# Mutating a nanobody against the bacterial UPF0102 protein EDM56_03900

Target, EDM56_03900: MKGYSRSQLGQAGEDMAEAYLQEQGYEILARNFRTRHGEIDRIVRQGSTLVFVEVKTRRSLTHGTPTEAITVQKRQKLRQTALAYLQEHGGNGEILRFDVISILLQNAEPPKIEHLQNAF

Starting nanobody: EVQLVESGGGLVQPGGSLTLSCAASGSISRYKVLAWYRQAPGKKRELVAGIYGGDYIEYADSVKGRFTISRDNAKNSVYLQMNSLRAEDTAVYYCAVSKHVTGRNLHWGQGTLVTVSS

The two are predicted to dock like this:
């Protein structure tokens, strides 16, 4: 049986989240935007809203998940990284939003996707 | 609208191999799910193998290590290599695709019969 590493599962989850966002009409602006403060998995736009997306991926065999809140420290890092993005690419009165996409990978079933808008 | 045509089914002895092919009438690269399902007499249709989001692959437990799903985007085709076949693999096999990574709104082929019998 072929196993996926944690890195491979993370990448698969990010790819699935991106596919989901595109299906919902979001424009992908950046992938894995990284600074010394942190990394944002996806930065997307929907109309006048700029959305910073964190992707969480898990397998069902490790069931018992928190639909977890992002920690205070993680939220601060994401906000600092989002500010860096705006400084590089300019903001122009856009509405800002921070979302979580949770991907549950299931044995012999399609993945389940939960999109938590304004997750913090 | 994509059309899907399965081929490669037939009668095979236990322990044998078959390769199923699914030819699509258009590009398969825009689909987020490429999958094979099967339905044995008196049973619900069940997922055998799927490719999700590009490259993530899952198999039903009953076929892991024996079956391999693959795709060829240039030929707009999806394949199922079936090895070490058993009587319980006897079913009609269906190719299915969806533009939605969650697998909703599947488009189905007409199916190809695989019979595994002595």
């Amino acid at each position: 049986m072929k196993g996926y590493s944690r890195s491979q599962l993370g990448q698969a989850g990010e790819d699935m989240a991106e596919a989901y966002l595109q299906e919902q009409g979001y424009e992908i602006l950046a992938r894995n935007f990284r600074t010394r403060h942190g990394e944002i998995d996806r930065i997307v736009r929907q109309g006048s809203t700029l959305v910073f997306v964190e992707v969480k991926t898990r397998r069902s065999l490790t069931h018992g998940t928190p639909t977890e809140a992002i920690t205070v420290q993680k939220r601060q890092k994401l906000r600092q990284t989002a500010l860096a993005y705006l400084q590089e690419h300019g903001g122009n009165g856009e509405i800002l939003r921070f979302d979580v996409i949770s991907i549950l990978l299931q044995n012999a079933e399609p993945p389940k996707i939960e999109h938590l808008q304004n997750a913090f | 609208e994509v059309q899907l045509v399965e081929s490669g089914g037939g009668l095979v002895q236990p322990g044998g191999s078959l390769t199923l092919s699914c030819a699509a009438s258009g590009s398969i690269s825009r689909y987020k799910v490429l999958a094979w399902y099967r339905q044995a007499p008196g049973k619900k249709r069940e997922l055998v193998a799927g490719i999700y989001g590009g490259d993530y692959i899952e198999y039903a437990d009953s076929v892991k290590g024996r079956f391999t799903i693959s795709r060829d985007n240039a030929k707009n085709s999806v394949y199922l290599q079936m090895n070490s076949l058993r009587a319980e693999d006897t079913a009609v096999y269906y190719c299915a695709v969806s533009k939605h990574v969650t697998g909703r709104n599947l488009h189905w082929g007409q199916g190809t019969l695989v019979t595994v019998s002595s």

The target site combined a helical surface running from Leu9 to Glu23, the strand residues Leu105 and Ile113, and the loop between those two strands. Met1, Tyr4 and Arg59 contributed from other loops. The nanobody binder met this site mainly through CDR2 and CDR3. Residues are numbered sequentially along each chain, not by an antibody scheme.

All structures and outcomes here were computed rather than measured, and real binding may differ.

## 1. Y52V+I57M+Y59L

For this binder, Y52V+I57M+Y59L was predicted to hinder binding severely. In the starting CDR2, Tyr52 rested on target Pro110 and Pro111, Ile57 made a backbone hydrogen bond to target Tyr4, and Tyr59 grazed target Asn107 and Ala108. The candidate could not be placed reliably on the target, and no single mutation could be blamed. The starting design was kept.

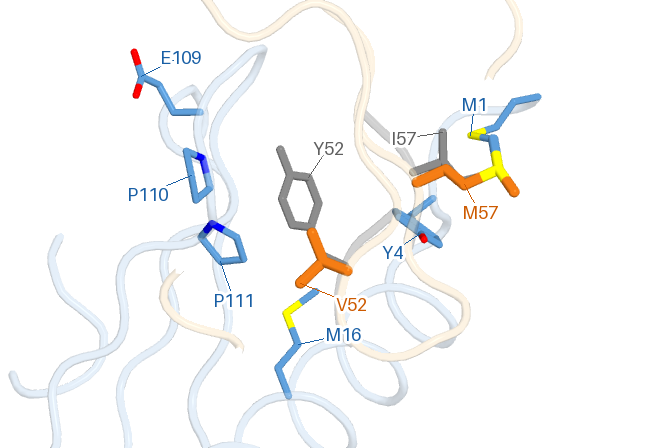
Y52V and I57M near target Tyr4, Pro110 and Pro111, with old side chains gray, new ones orange and target residues blue. Dashes in these pictures mark polar contacts in a single prediction; the text follows the consensus of the predictions, so the two can differ.

## 2. Y52E

According to the structural model, Y52E greatly decreased binding to the target. No dependable complex emerged, and the mutation was dropped. Aromatic rings stack well against proline, so a charged glutamate was probably a poor partner for target Pro110 and Pro111.

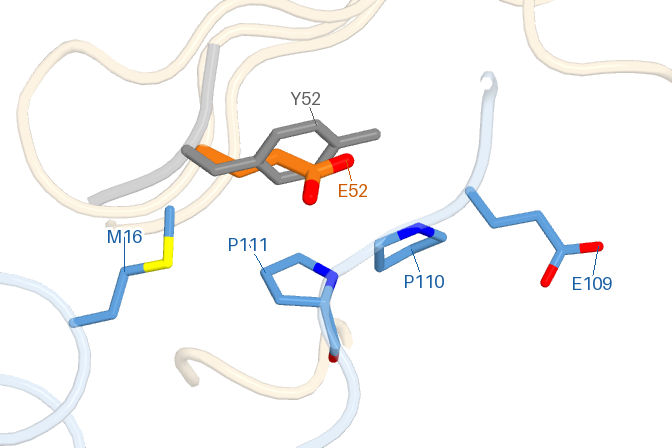
Y52E, laid onto the earlier design's pose, beside target Glu109, Pro110 and Pro111.

## 3. Y56Q

The Y56Q variant was expected to bind the target far worse. Binder Tyr56, in CDR2, had touched target Tyr4, Leu9, Ala12, Met16 and Leu105 while hydrogen bonding to target Arg59. Glutamine can form hydrogen bonds but presumably could not cover this largely nonpolar patch. The binding mode became uncertain, and tyrosine stayed.

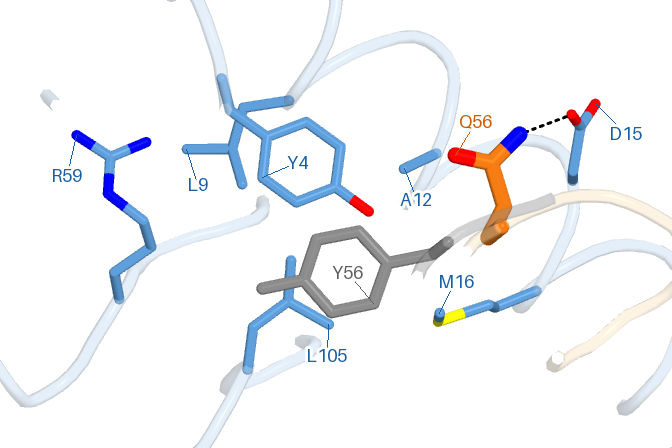
Y56Q among target Tyr4, Leu9, Met16, Arg59 and Leu105.

## 4. Y52R

With Y52R, predicted binding went down sharply. The candidate had no trustworthy orientation and was set aside. Since both charges had now fared badly opposite the target's proline pair, loss of the ring was the likelier cause than the sign of the charge.

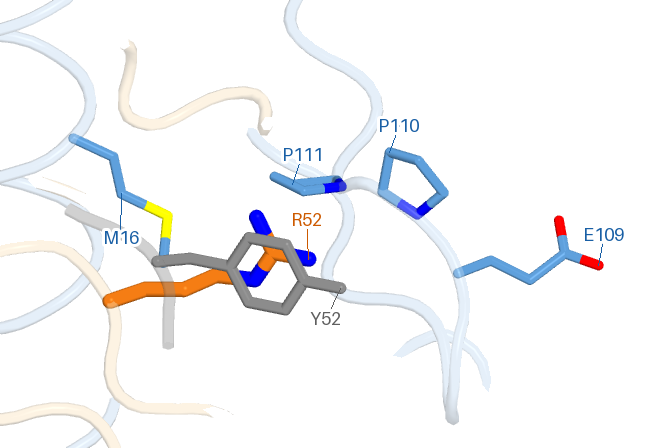
Y52R beside target Met16, Glu109, Pro110 and Pro111.

## 5. Y56K+V101I+G103D

For this binder, Y56K+V101I+G103D strongly hindered modelled binding, leaving no reliable complex. In CDR3, Val101 had lain against target Met16 and Tyr20, its backbone hydrogen bonded to target Glu23, while Gly103 had only brushed target Pro110. Losing binder Tyr56 may have sufficed, but the effects were not separated. None of the mutations was kept.

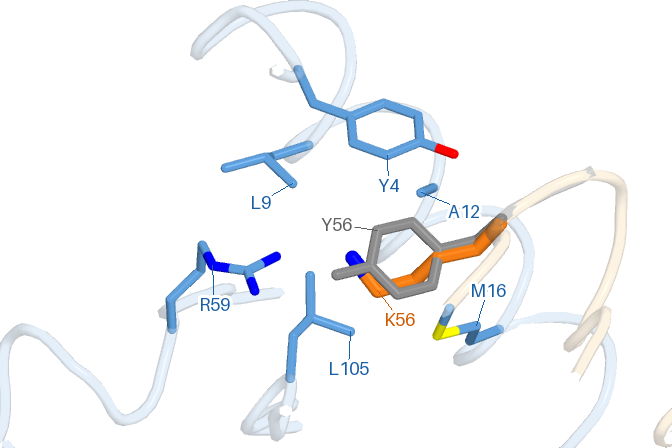
Y56K, laid onto the earlier design's pose, near target Tyr4, Met16, Arg59 and Leu105.

## 6. Y56A

According to the model, Y56A greatly decreased binding. The nanobody again lacked a credible placement. Alanine is nonpolar, but its methyl group was presumably too small for the patch around target Met16 and Leu105, and it offered target Arg59 no hydrogen bond. The starting design remained the best design so far.

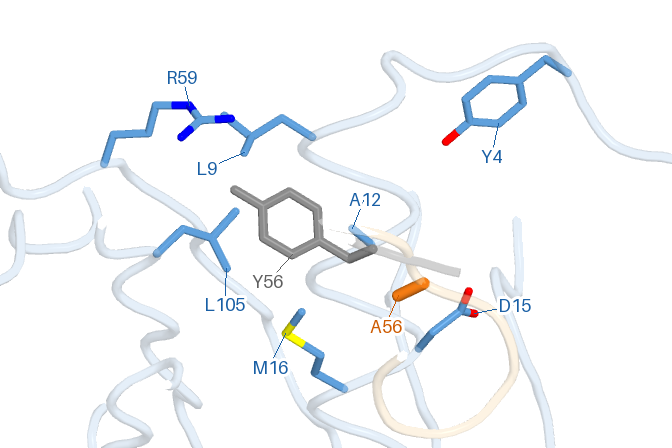
Y56A among target Tyr4, Leu9, Met16, Arg59 and Leu105.

## 7. K32G+Y52W+E58D

The K32G+Y52W+E58D variant was predicted to bind about as well as the starting design, and was not adopted. In CDR1, Gly32 lost the contact that lysine had made with target Ala19. Binder Trp52 retained both target prolines, and added packing against target Glu109 and a hydrogen bond to its backbone, suggesting that another aromatic ring could fit.

In CDR2, Asp58 exchanged the glutamate's salt bridge with target Arg59 for a hydrogen bond to the backbone of target Ala108. Framework Asp61 lost its hydrogen bond to target Asn107. Gains and losses may have cancelled.

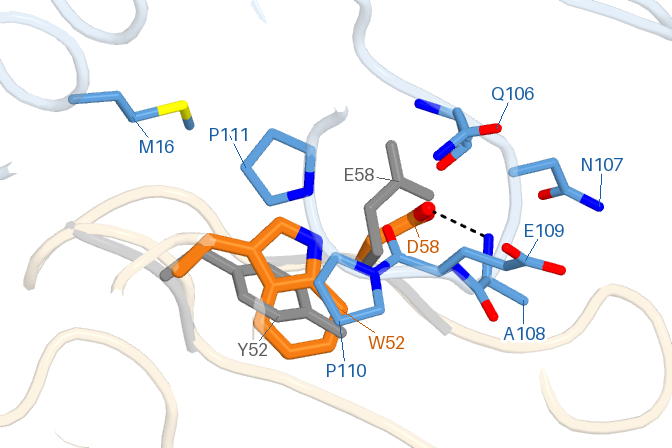
Y52W and E58D along the target loop from Gln106 to Pro111.

## 8. E58D

With E58D alone, predicted binding went up. The salt bridge to target Arg59 again gave way to a hydrogen bond with the backbone of target Ala108. Aspartate is one methylene shorter than glutamate and less flexible, which may have suited this loop. The result also implied that K32G and Y52W together had offset its benefit. This candidate became the best design so far.

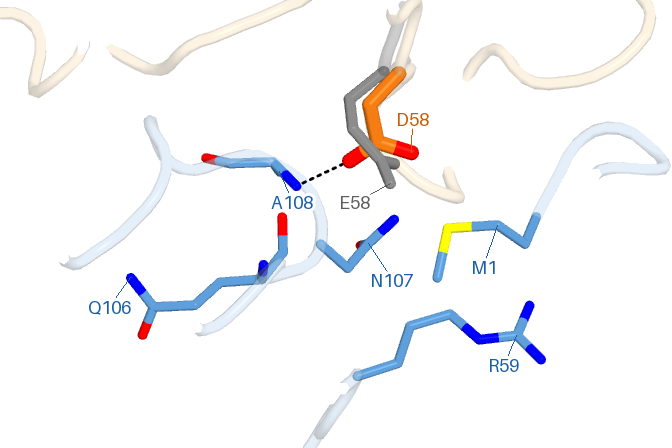
E58D near target Arg59, Asn107 and Ala108.

## 9. V101T

For the Asp58 binder, V101T was predicted to hinder binding greatly. Thr101 kept the backbone hydrogen bond to target Glu23, added another bond to that residue and touched target Ile113. However, valine's packing against target Met16 and Tyr20 disappeared, and binder Tyr56 lost target Leu9. Threonine resembles valine in shape, so the hydroxyl's polarity was the likely problem on this nonpolar surface. Valine was retained.

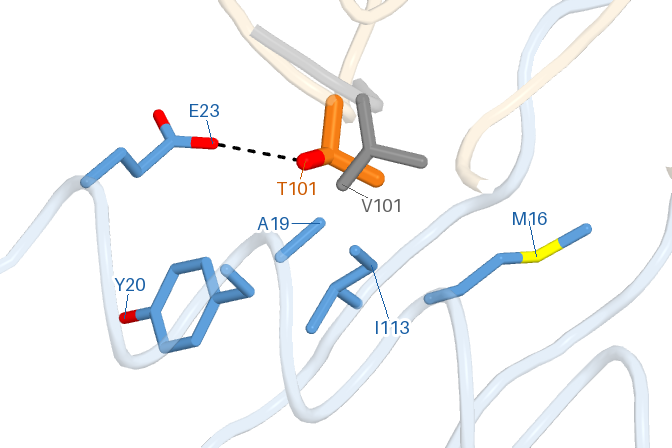
V101T among target Met16, Tyr20, Glu23 and Ile113.

## 10. K32V

According to the structural model, K32V decreased binding and was not carried forward. Valine touched target Ala19 just as lysine had, and the binder even gained contacts from Lys64 to target Asn107 and from Val101 to target Ile113. Binder Asp55, however, came close to the like charge of target Asp15. Repulsion may have contributed, but the contacts did not clearly explain the decline.

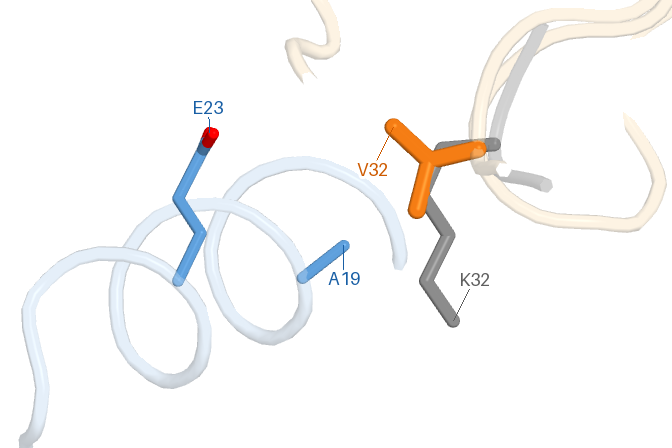
K32V beside target Ala19 and Glu23.

## 11. D58P

The D58P variant was expected to bind worse. Proline, which cannot donate a hydrogen bond, lost the link to the backbone of target Ala108 and only skimmed the loop. Binder Leu47 also lost that alanine, binder Tyr56 lost target Leu9 and Ala12, and binder Asp55 approached target Asp15. New contacts with target Gln106 and Ala19 apparently did not compensate, and Asp58 stayed.

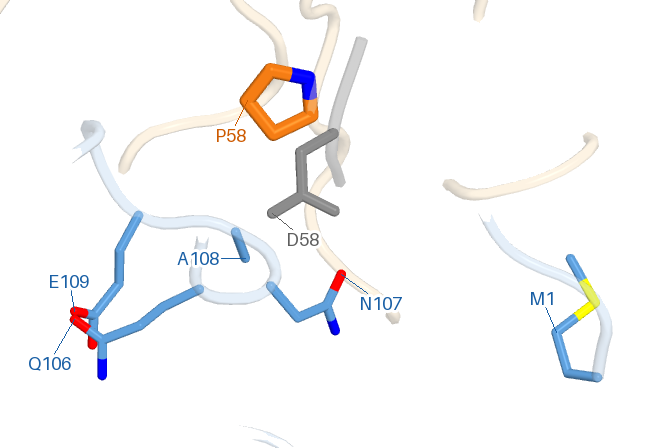
D58P near target Asn107, Ala108 and Glu109.

## 12. D55V

With D55V, computed binding went down. In CDR2, Asp55 had made a backbone hydrogen bond to target Tyr4, whereas valine lay against target Ala12 and Asp15. Removing an acid near another acid can help, but here the lost hydrogen bond may have mattered more. Aspartate was kept.

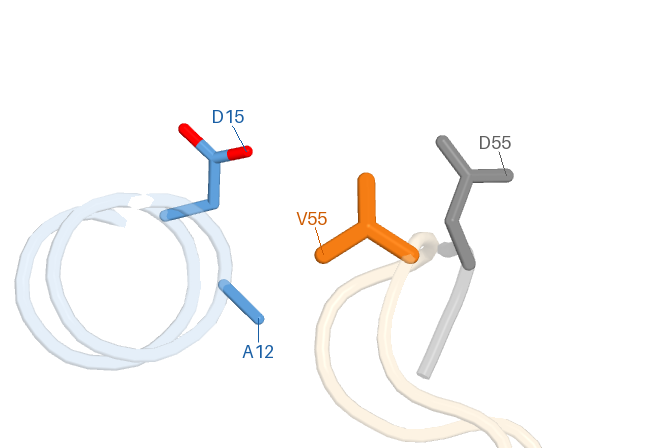
D55V beside target Ala12 and Asp15.

## 13. K32H+L34V+D58T

For this binder, K32H+L34V+D58T was predicted to help binding. His32 kept the contact with target Ala19 and both touched and hydrogen bonded to target Glu23, interactions that binder His100 gave up. Binder Thr58 preserved the bond to the backbone of target Ala108 and added one to target Asn107. Position 34, in CDR1, made no consistent target contact before or after.

Elsewhere, binder Val101 gained target Ala19, although binder Tyr56 lost target Leu9 and binder Asp55 neared target Asp15. The gain could not be assigned to one mutation, and all three entered the best design so far.

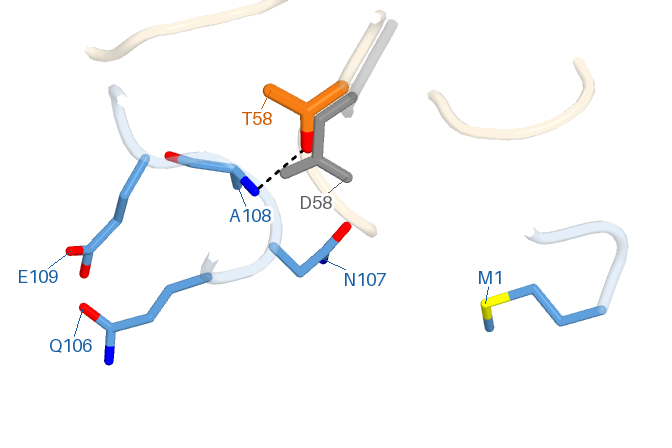
D58T near target Gln106, Asn107 and Ala108.

## 14. G53V

According to the model, G53V increased binding to the target. This CDR2 glycine had made no lasting contact, whereas valine reached target Asp15, Met16 and Ala19, probably filling empty space against the helix. Binder Tyr56 regained target Leu9, binder Val101 picked up target Ile113, and binder Asp55 no longer sat close to target Asp15. The candidate became the best design so far.

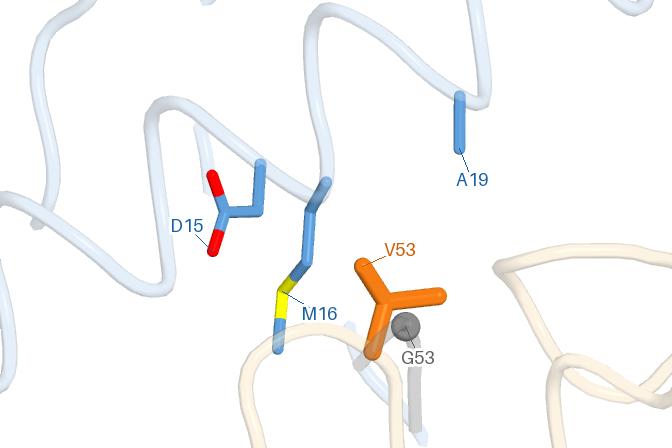
G53V beside target Asp15, Met16 and Ala19.

## 15. Y56L+H100Y+V101K

The Y56L+H100Y+V101K variant was predicted to bind far worse. It gave no convincing complex and was discarded. Binder His100 had by now only a marginal contact with target Glu23, but binder Tyr56 and Val101 were both extensively packed. Losing the ring and putting a charge on a nonpolar surface were plausible causes, though neither was isolated here.

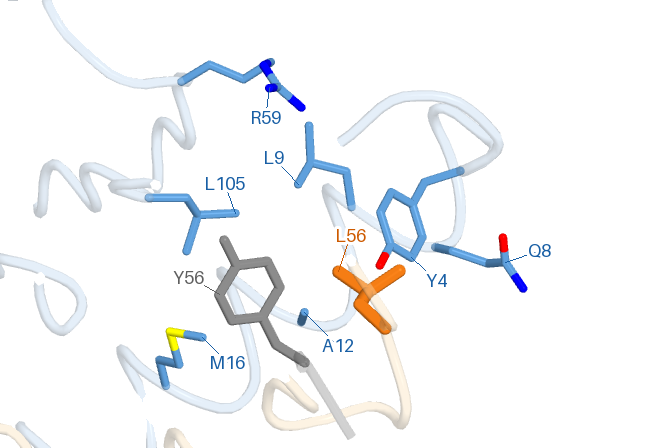
Y56L among target Tyr4, Leu9, Met16, Arg59 and Leu105.

## 16. V101L

With V101L, predicted binding went down. Leucine kept target Met16, Ile113 and the backbone hydrogen bond to Glu23, and reached target Pro111. It lost valine's packing against target Ala19, Tyr20 and Glu23, suggesting that the longer side chain fitted the helix less well despite being nonpolar. Valine was retained.

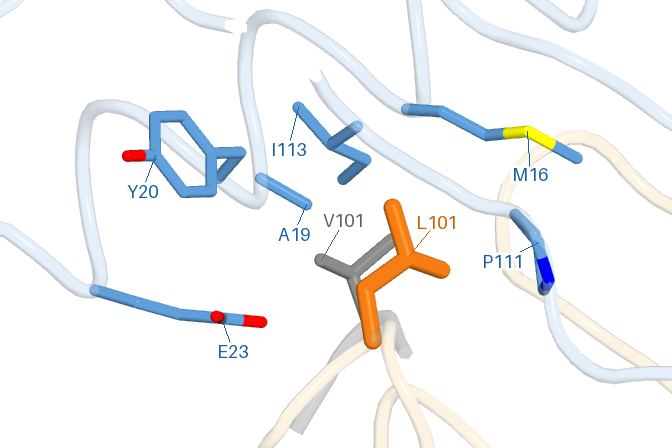
V101L among target Met16, Ala19, Tyr20, Pro111 and Ile113.

## The final design and what the target favored

The best design overall was candidate 14: EVQLVESGGGLVQPGGSLTLSCAASGSISRYHVVAWYRQAPGKKRELVAGIYVGDYITYADSVKGRFTISRDNAKNSVYLQMNSLRAEDTAVYYCAVSKHVTGRNLHWGQGTLVTVSS

It differed from the start by K32H+L34V+G53V+E58T and was predicted to bind far better, with a confidently modelled interface.

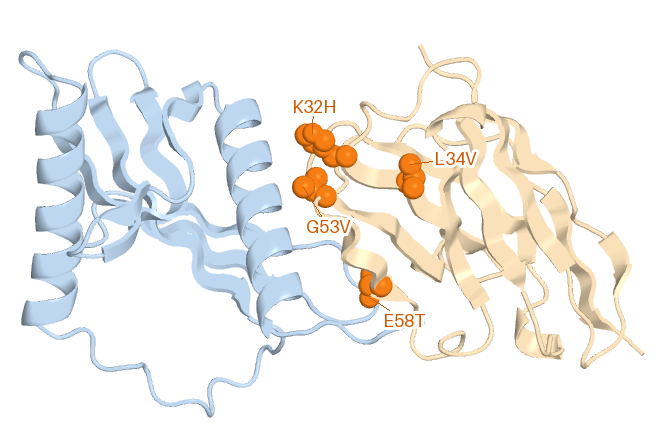
The final complex, with the target pale blue, the binder pale orange and side chains that differ from the start as orange spheres.

The predictions favored an interface carried by binder positions 52, 56 and 101: an aromatic ring at 52 against the target's proline pair, tyrosine at 56 for both nonpolar packing and a hydrogen bond, and compact valine at 101 against the helix. Around these, they favored valine at 53 and a short polar side chain at 58 that could bond to the backbone of target Ala108. Binder His32, reaching target Glu23, was supported only as part of a combination.

They disfavored charged residues at 52, loss of the ring at 56, a polar or longer side chain at 101, proline at 58, and valine at 32 or 55.